# Shaping a minibinder against a Flavobacteriaceae putative endonuclease

The target is a putative endonuclease from Flavobacteriaceae: MKKSFVYLITNKNNTVIYCGVTSNLVKRVYQHKTKYYKGFTARYNCGKLVYFEEYNSIVQAIAREKQLKAGNRKRKELLIQSINPHWKDLSEGWVFAM

The starting binder has 71 residues: DEAEDEMMEILDEFTDMMFRAEADEYDAVAAYFNKRVAAFLKKFPDPKGERLAKKLLEFIADQVKEFKENQ

Backbone model:
Amino acid sequence: MKKSFVYLITNKNNTVIYCGVTSNLVKRVYQHKTKYYKGFTARYNCGKLVYFEEYNSIVQAIAREKQLKAGNRKRKELLIQSINPHWKDLSEGWVFAM
Amino acid sequence: DEAEDEMMEILDEFTDMMFRAEADEYDAVAAYFNKRVAAFLKKFPDPKGERLAKKLLEFIADQVKEFKENQ
Repeated sequence: MKKSFVYLITNKNNTVIYCGVTSNLVKRVYQHKTKYYKGFTARYNCGKLVYFEEYNSIVQAIAREKQLKAGNRKRKELLIQSINPHWKDLSEGWVFAM
Repeated sequence: DEAEDEMMEILDEFTDMMFRAEADEYDAVAAYFNKRVAAFLKKFPDPKGERLAKKLLEFIADQVKEFKENQ
């Protein structure tokens, strides 16, 4: 069953949260963690995956991503805390085969 | 669903290229992927393909705006 993901990635100090959508979460997180990317997520060192949701449809994932981006930071914090109260890196221990 | 699979590929490739681009390249990246969406629509010209193509074009425009605003 093919999945799409909406995810929240943050920096070490949890001061910048980026919301994204992808069909390959493992690869996308790896690219955030390495200096492969440029721009604001690299500028702020956003490499800690703190939240994600799975969807069976890319259309649903895009709609959710838009909803989260339209919301404020507090809404994202509540989602993160609901499943990850200590803001741990949910990708810790993942194998990044590239 | 073949159309949704290709939509996912286009979205992932677009986003990857946006994350690798400099700010002065964002419009060129968008132009390239708008052509990819046009090709997608030719491959999937039914009403579902039309809806997916529209969503992709909206996503591309929204992402370029967000990336420019964060510069």

Binder helix 1 runs from the target's nonpolar patch (Val21, Ile58, Val59, Ile62), past its polar Thr22, Ser23 and Arg28, to its aromatic Tyr18, His32 and Tyr37. Binder helix 3 shares the nonpolar patch and continues toward target Lys66, Lys69 and Phe40.

All structures are computer models, and all binding effects are calculated from them, not measured. Each mutant carries swaps in the binder and is compared with the reference, the best design so far.

## The aromatic cluster and its surroundings

Q: What happens with Phe19His in helix 1 and Arg51Ala in helix 3?

A: Predicted binding is essentially unchanged, and the starting design remains the reference. Histidine keeps phenylalanine's contacts with target Tyr18, Tyr37 and the Lys38 backbone. It loses target His32 but adds a hydrogen bond to Tyr18, perhaps an even trade. Binder position 51 has no lasting contact either way.

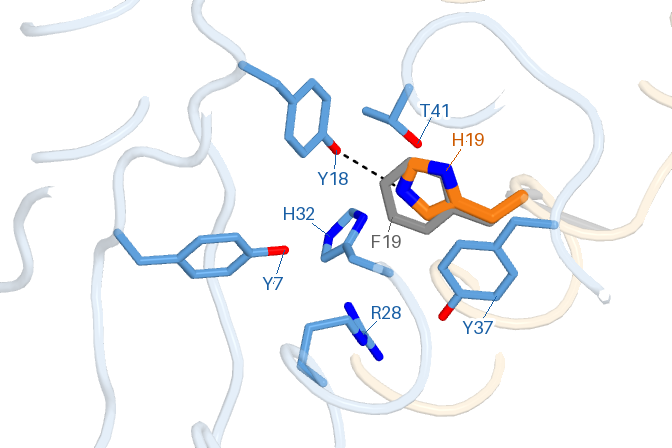
Phe19His, with the old side chain gray, the new one orange, and target residues including Tyr18, His32 and Tyr37 blue. Throughout, dashed lines are the polar contacts of just the one model drawn; some don't hold up in repeat predictions, and the text doesn't count them.

Q: And if Phe19His comes with Phe59His in helix 3?

A: Predicted binding is greatly reduced. Binder His19 behaves as before, which casts suspicion on position 59. Phenylalanine there lies against target Val21 and Ile62, whereas histidine reaches only Ile62. A polar ring probably suits this greasy surface poorly.

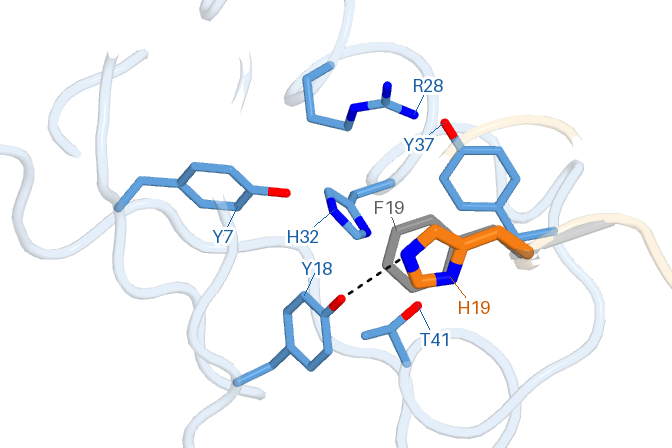
Phe19His beside target Tyr18, His32 and Tyr37.

Q: How does Arg20Leu in helix 1 fare with Phe59Ser?

A: The pair is predicted to weaken binding sharply. The binder cannot be placed reliably, so its new contacts are unknown. Leucine cannot reproduce arginine's side-chain hydrogen bonding to target Tyr36, and serine offers the nonpolar patch little surface. Either could matter.

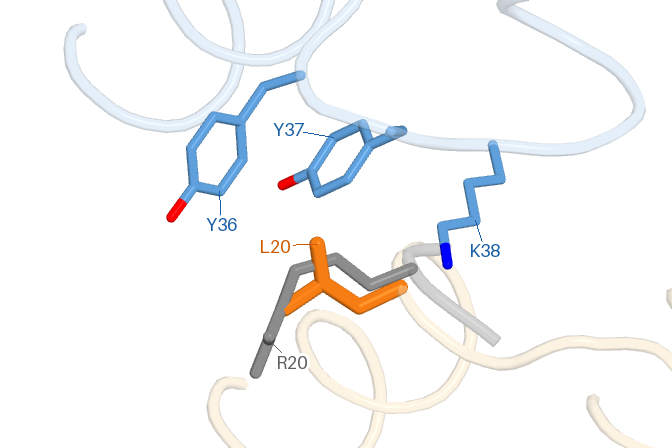
Arg20Leu near target Tyr36, Tyr37 and Lys38.

Q: What about Met8Leu and Phe19Met, both in helix 1?

A: Predicted binding is reduced. Leucine still meets target Lys2, Ser23 and Ile58, and methionine keeps phenylalanine's partners, although binder Gln63 loses its hydrogen bond to target Lys69. The contacts do not clearly explain the drop.

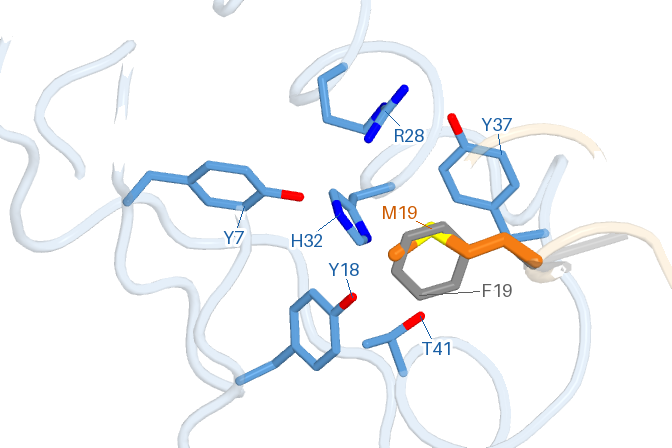
Phe19Met among target Tyr18, His32 and Tyr37.

## Along the two contacting helices

Q: What do Lys55Tyr and Phe67Val do in helix 3?

A: They are predicted to weaken binding greatly. Tyrosine rests on target Val59 as lysine does, but the short valine loses phenylalanine's contact with target Phe40. Binder Met7 also parts from target Val59. Lost nonpolar contact is a plausible cause.

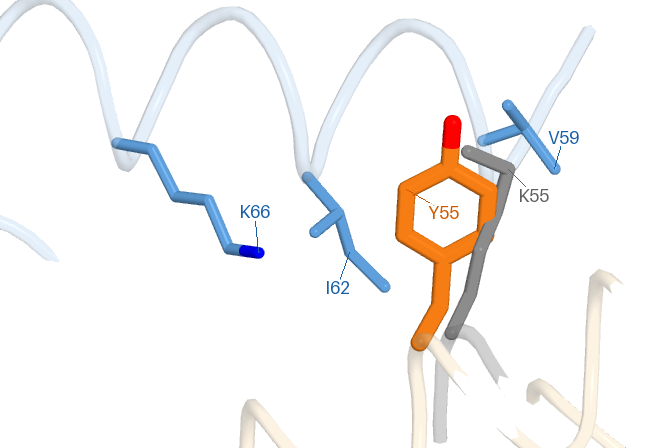
Lys55Tyr beside target Val59, Ile62 and Lys66.

Q: What if each helix receives a tyrosine, through Asp16Tyr and Gln63Tyr?

A: Predicted binding is much reduced, and no trustworthy arrangement of the complex emerges. The original side chains hydrogen-bond to target Gln31 and Lys69, respectively. A bulky ring may not fit at one or both sites.

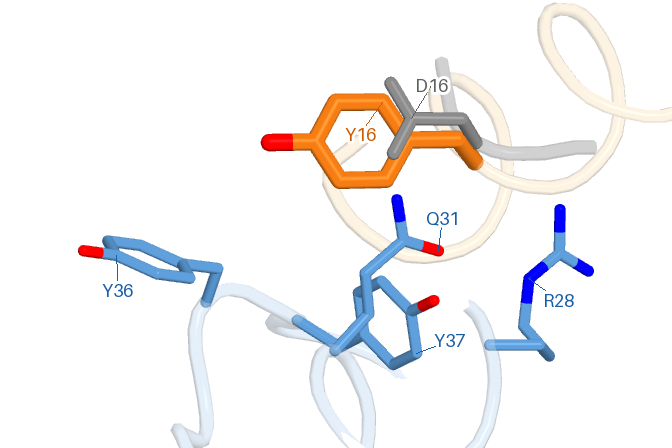
Asp16Tyr near target Arg28, Gln31 and Tyr37.

Q: Where do Leu52Met and Lys55Ala in helix 3 lead?

A: Predicted binding is improved, and this mutant becomes the reference. Methionine, like leucine, only grazes target Val59, while alanine gives up lysine's contact with it. Elsewhere, binder Glu4 now lies against target Ile58 and hydrogen-bonds to its backbone. At target Arg28, binder Thr15 trades packing for a hydrogen bond, and binder Asp12 loses its salt bridge. The swaps may let the helices settle differently.

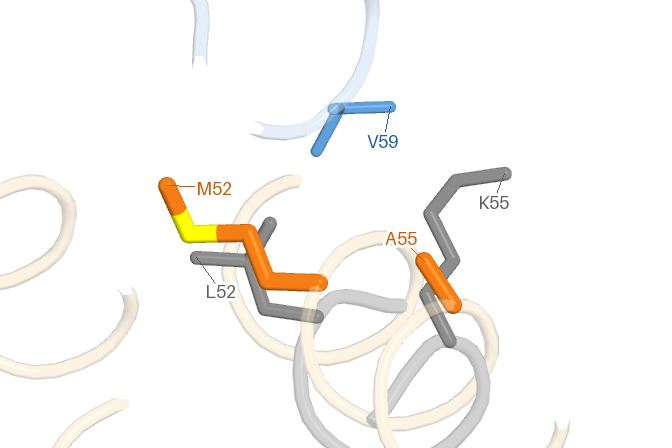
Leu52Met and Lys55Ala beside target Val59.

Q: What follows from Glu4Leu and Met8Leu, early in helix 1?

A: A large reduction in predicted binding. Both leucines touch target Ile58, but leucine has no carboxylate to replace glutamate's hydrogen bond to that backbone. Binder Met7, Leu11 and Glu58 also lose target Val59, Ile62 and Lys66, respectively, suggesting a wider disturbance.

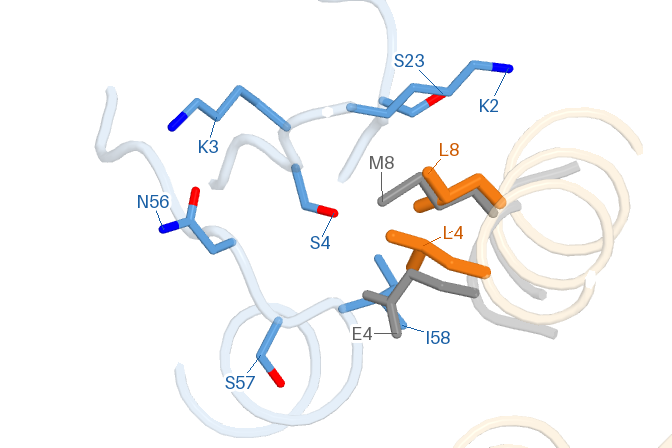
Glu4Leu and Met8Leu near target Lys2, Ser23 and Ile58.

Q: How about Asp12Ala in helix 1 with Glu66Met in helix 3?

A: This is predicted to weaken binding severely, and the binder's position becomes uncertain. In the reference, aspartate hydrogen-bonds to target Thr22 and Ser23, and glutamate pairs with target Lys69. Neither nonpolar replacement offers that chemistry.

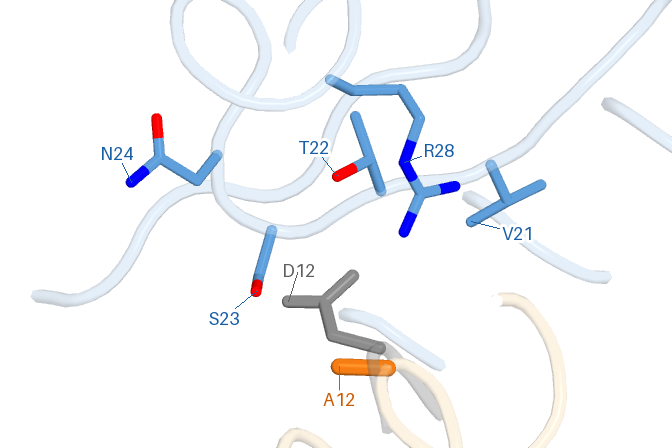
Asp12Ala beside target Thr22, Ser23 and Arg28.

Q: What does Met8Leu do alongside Gln71Asn, at the binder's tip?

A: Predicted binding is reduced, even though asparagine hydrogen-bonds to target Arg43 and the Phe40 backbone, where glutamine merely brushes Arg43. Leucine keeps methionine's partners, so the contacts leave this unexplained. Met8Leu recurs in losing mutants, hinting that flexible methionine fits better.

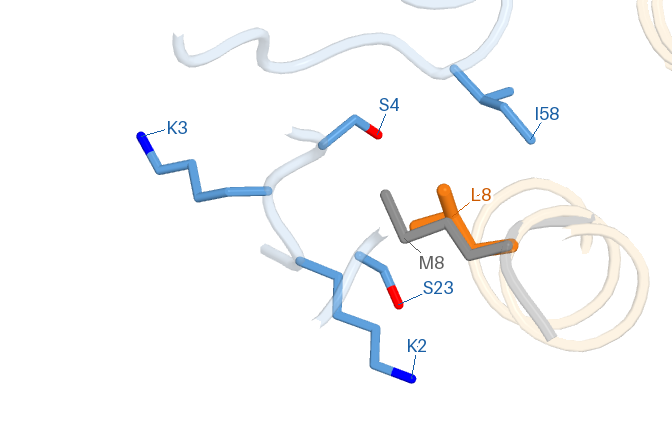
Met8Leu among target Lys2, Ser23 and Ile58.

Q: What comes of Asp5Trp and Phe19Tyr in helix 1?

A: They are predicted to weaken binding. Tryptophan leans on target Lys2, which aspartate hardly reaches, and tyrosine adds contact with target Arg28 and a hydrogen bond to target Tyr18. However, binder Glu58 loses its salt bridge to target Lys66. Added contacts need not add up to a better interface.

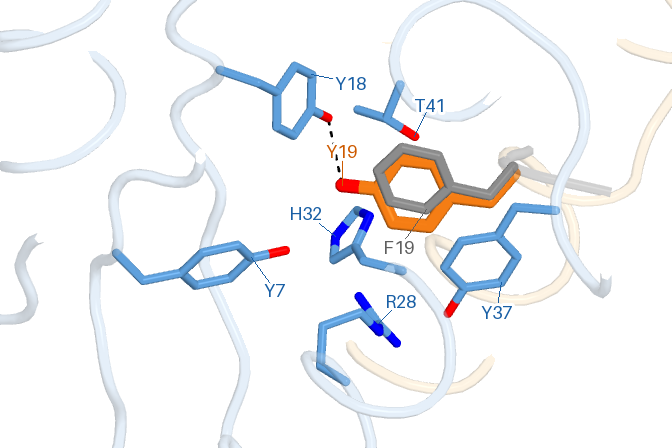
Phe19Tyr among target Tyr18, Arg28, His32 and Tyr37.

## The nonpolar patch and its borders

Q: What happens with Asp24Ser in helix 2 and Phe59Leu in helix 3?

A: Predicted binding is improved, and both swaps enter the reference. Binder position 24 makes no stable contact before or after. Leucine keeps target Ile62 and releases Val21, while binder Met52, Ala55 and Phe19 engage target Val59, Ile62 and Arg28, respectively. Some contacts lapse, including binder Leu11 with target Ile62. A smaller side chain that stays nonpolar, unlike histidine or serine, may let its neighbours close in.

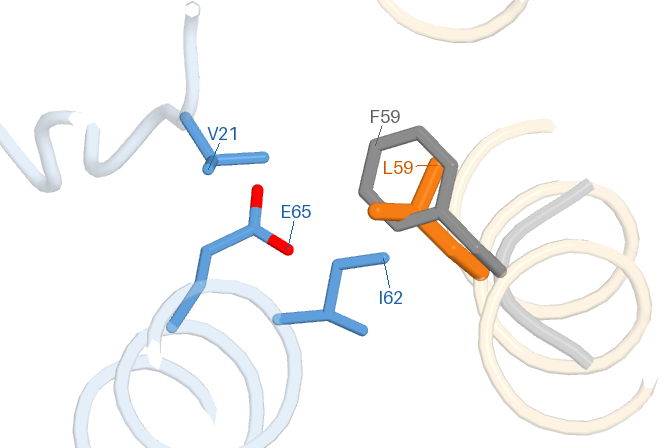
Phe59Leu beside target Val21, Ile62 and Glu65.

Q: How does Glu4Leu fare with Glu58Ser in helix 3?

A: Predicted binding is reduced. Leucine again forfeits the hydrogen bond to the target's Ile58 backbone, and short, neutral serine cannot keep glutamate's salt bridge with target Lys66. Either loss may outweigh a new salt bridge between binder Asp5 and target Lys2.

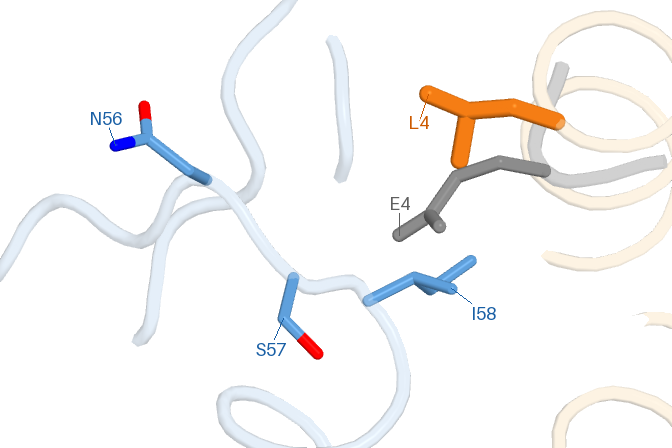
Glu4Leu near target Asn56, Ser57 and Ile58.

Q: And Glu4Arg together with Asp12Ser?

A: These are predicted to weaken binding greatly, leaving no dependable picture of the complex. Arginine reverses the charge beside target Ile58, and serine probably cannot reproduce aspartate's hydrogen-bond network with target Thr22 and Ser23.

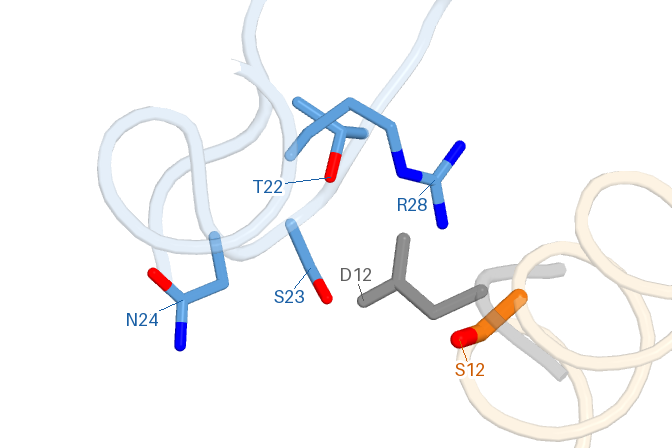
Asp12Ser beside target Thr22, Ser23 and Arg28.

## The end of helix 1 and the face of helix 3

Q: What is the effect of the neighbouring swaps Phe19Asn and Arg20Leu?

A: Predicted binding is sharply reduced. Asparagine retains target Tyr37 and the Lys38 backbone bond but loses Tyr18, Arg28 and His32. Leucine keeps target Tyr36 and loses Tyr37. The aromatic cluster seems to need broader coverage than this pair provides.

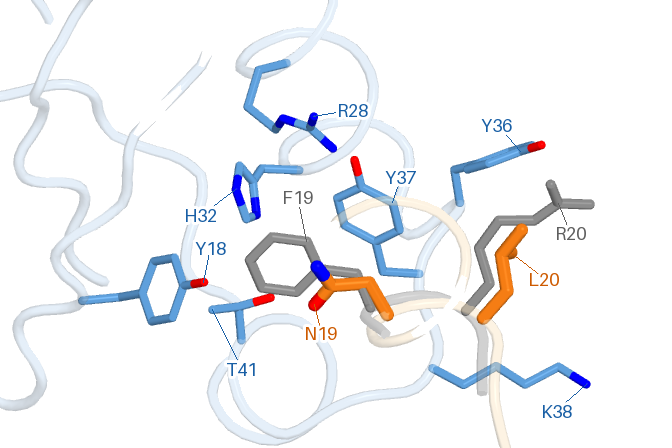
Phe19Asn and Arg20Leu among target Tyr18, His32, Tyr36 and Tyr37.

Q: What about Arg20Gly with Asn70His, late in helix 3?

A: The pair is predicted to weaken binding substantially. Histidine preserves asparagine's contacts with target Phe40 and Arg43, but glycine has no side chain to lay against target Tyr36 and Tyr37. Glycine can also loosen a helix, making it the likelier cause.

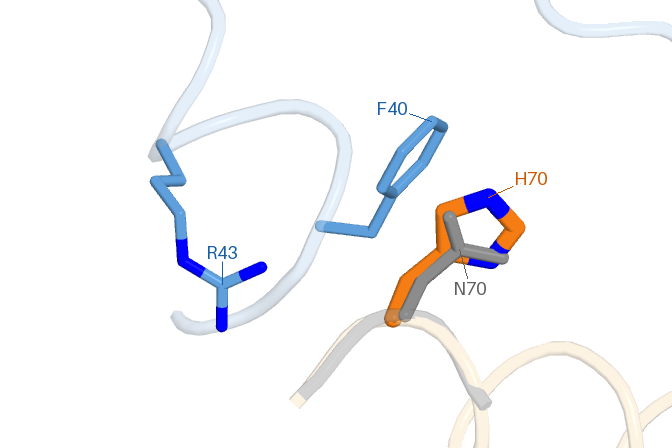
Asn70His beside target Phe40 and Arg43.

Q: Where do Ala55Leu and Glu58Asp in helix 3 lead?

A: Predicted binding is reduced. Aspartate keeps the salt bridge with target Lys66, while leucine meets target Val59 instead of alanine's partner, Ile62. Binder Glu4 loses its bond to the target's Ile58 backbone, so added bulk may shift the binder.

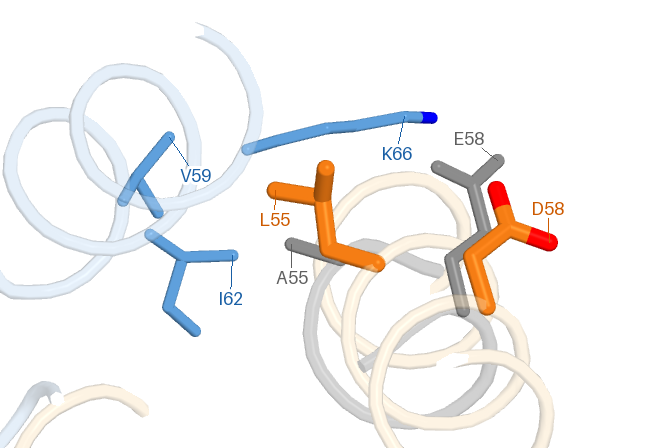
Ala55Leu and Glu58Asp near target Val59, Ile62 and Lys66.

## The whole interface

The best design carries Asp24Ser, Leu52Met, Lys55Ala and Phe59Leu: DEAEDEMMEILDEFTDMMFRAEASEYDAVAAYFNKRVAAFLKKFPDPKGERMAKALLELIADQVKEFKENQ

Its predicted binding is greatly improved over the start, and its interface is modelled with confidence. The swaps arrive in pairs, so none earns sole credit.

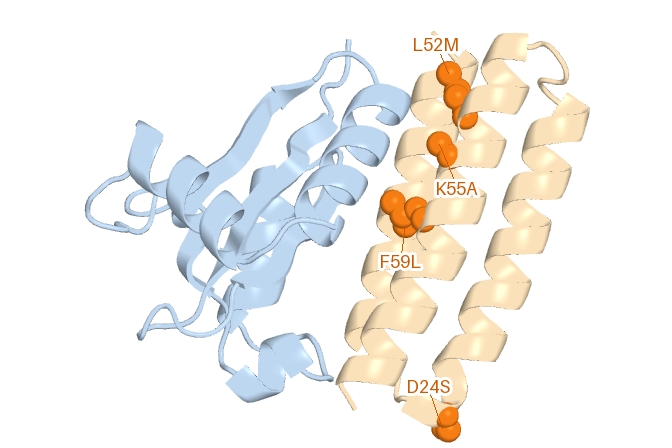
The final complex, with the target pale blue, the binder pale orange and side chains that differ from the start as orange spheres.

At the target's nonpolar patch, the predictions favor a binder with nonpolar Met8, Leu11, Met52 and Leu59, plus a small Ala55. At the target's aromatic residues, they favor a ring at binder position 19 (phenylalanine, or possibly histidine), a long Arg20 and an aromatic Phe67. They also favor acidic binder side chains: Glu4 at the target's Ile58 backbone, Asp12 at target Thr22 and Ser23, Asp16 at target Gln31, and Glu58 and Glu66 opposite target Lys66 and Lys69.

With the caution that paired swaps require, the predictions argue against removing those acids, making binder position 59 polar, enlarging 55, shortening 20 or 67, or placing leucine at 8.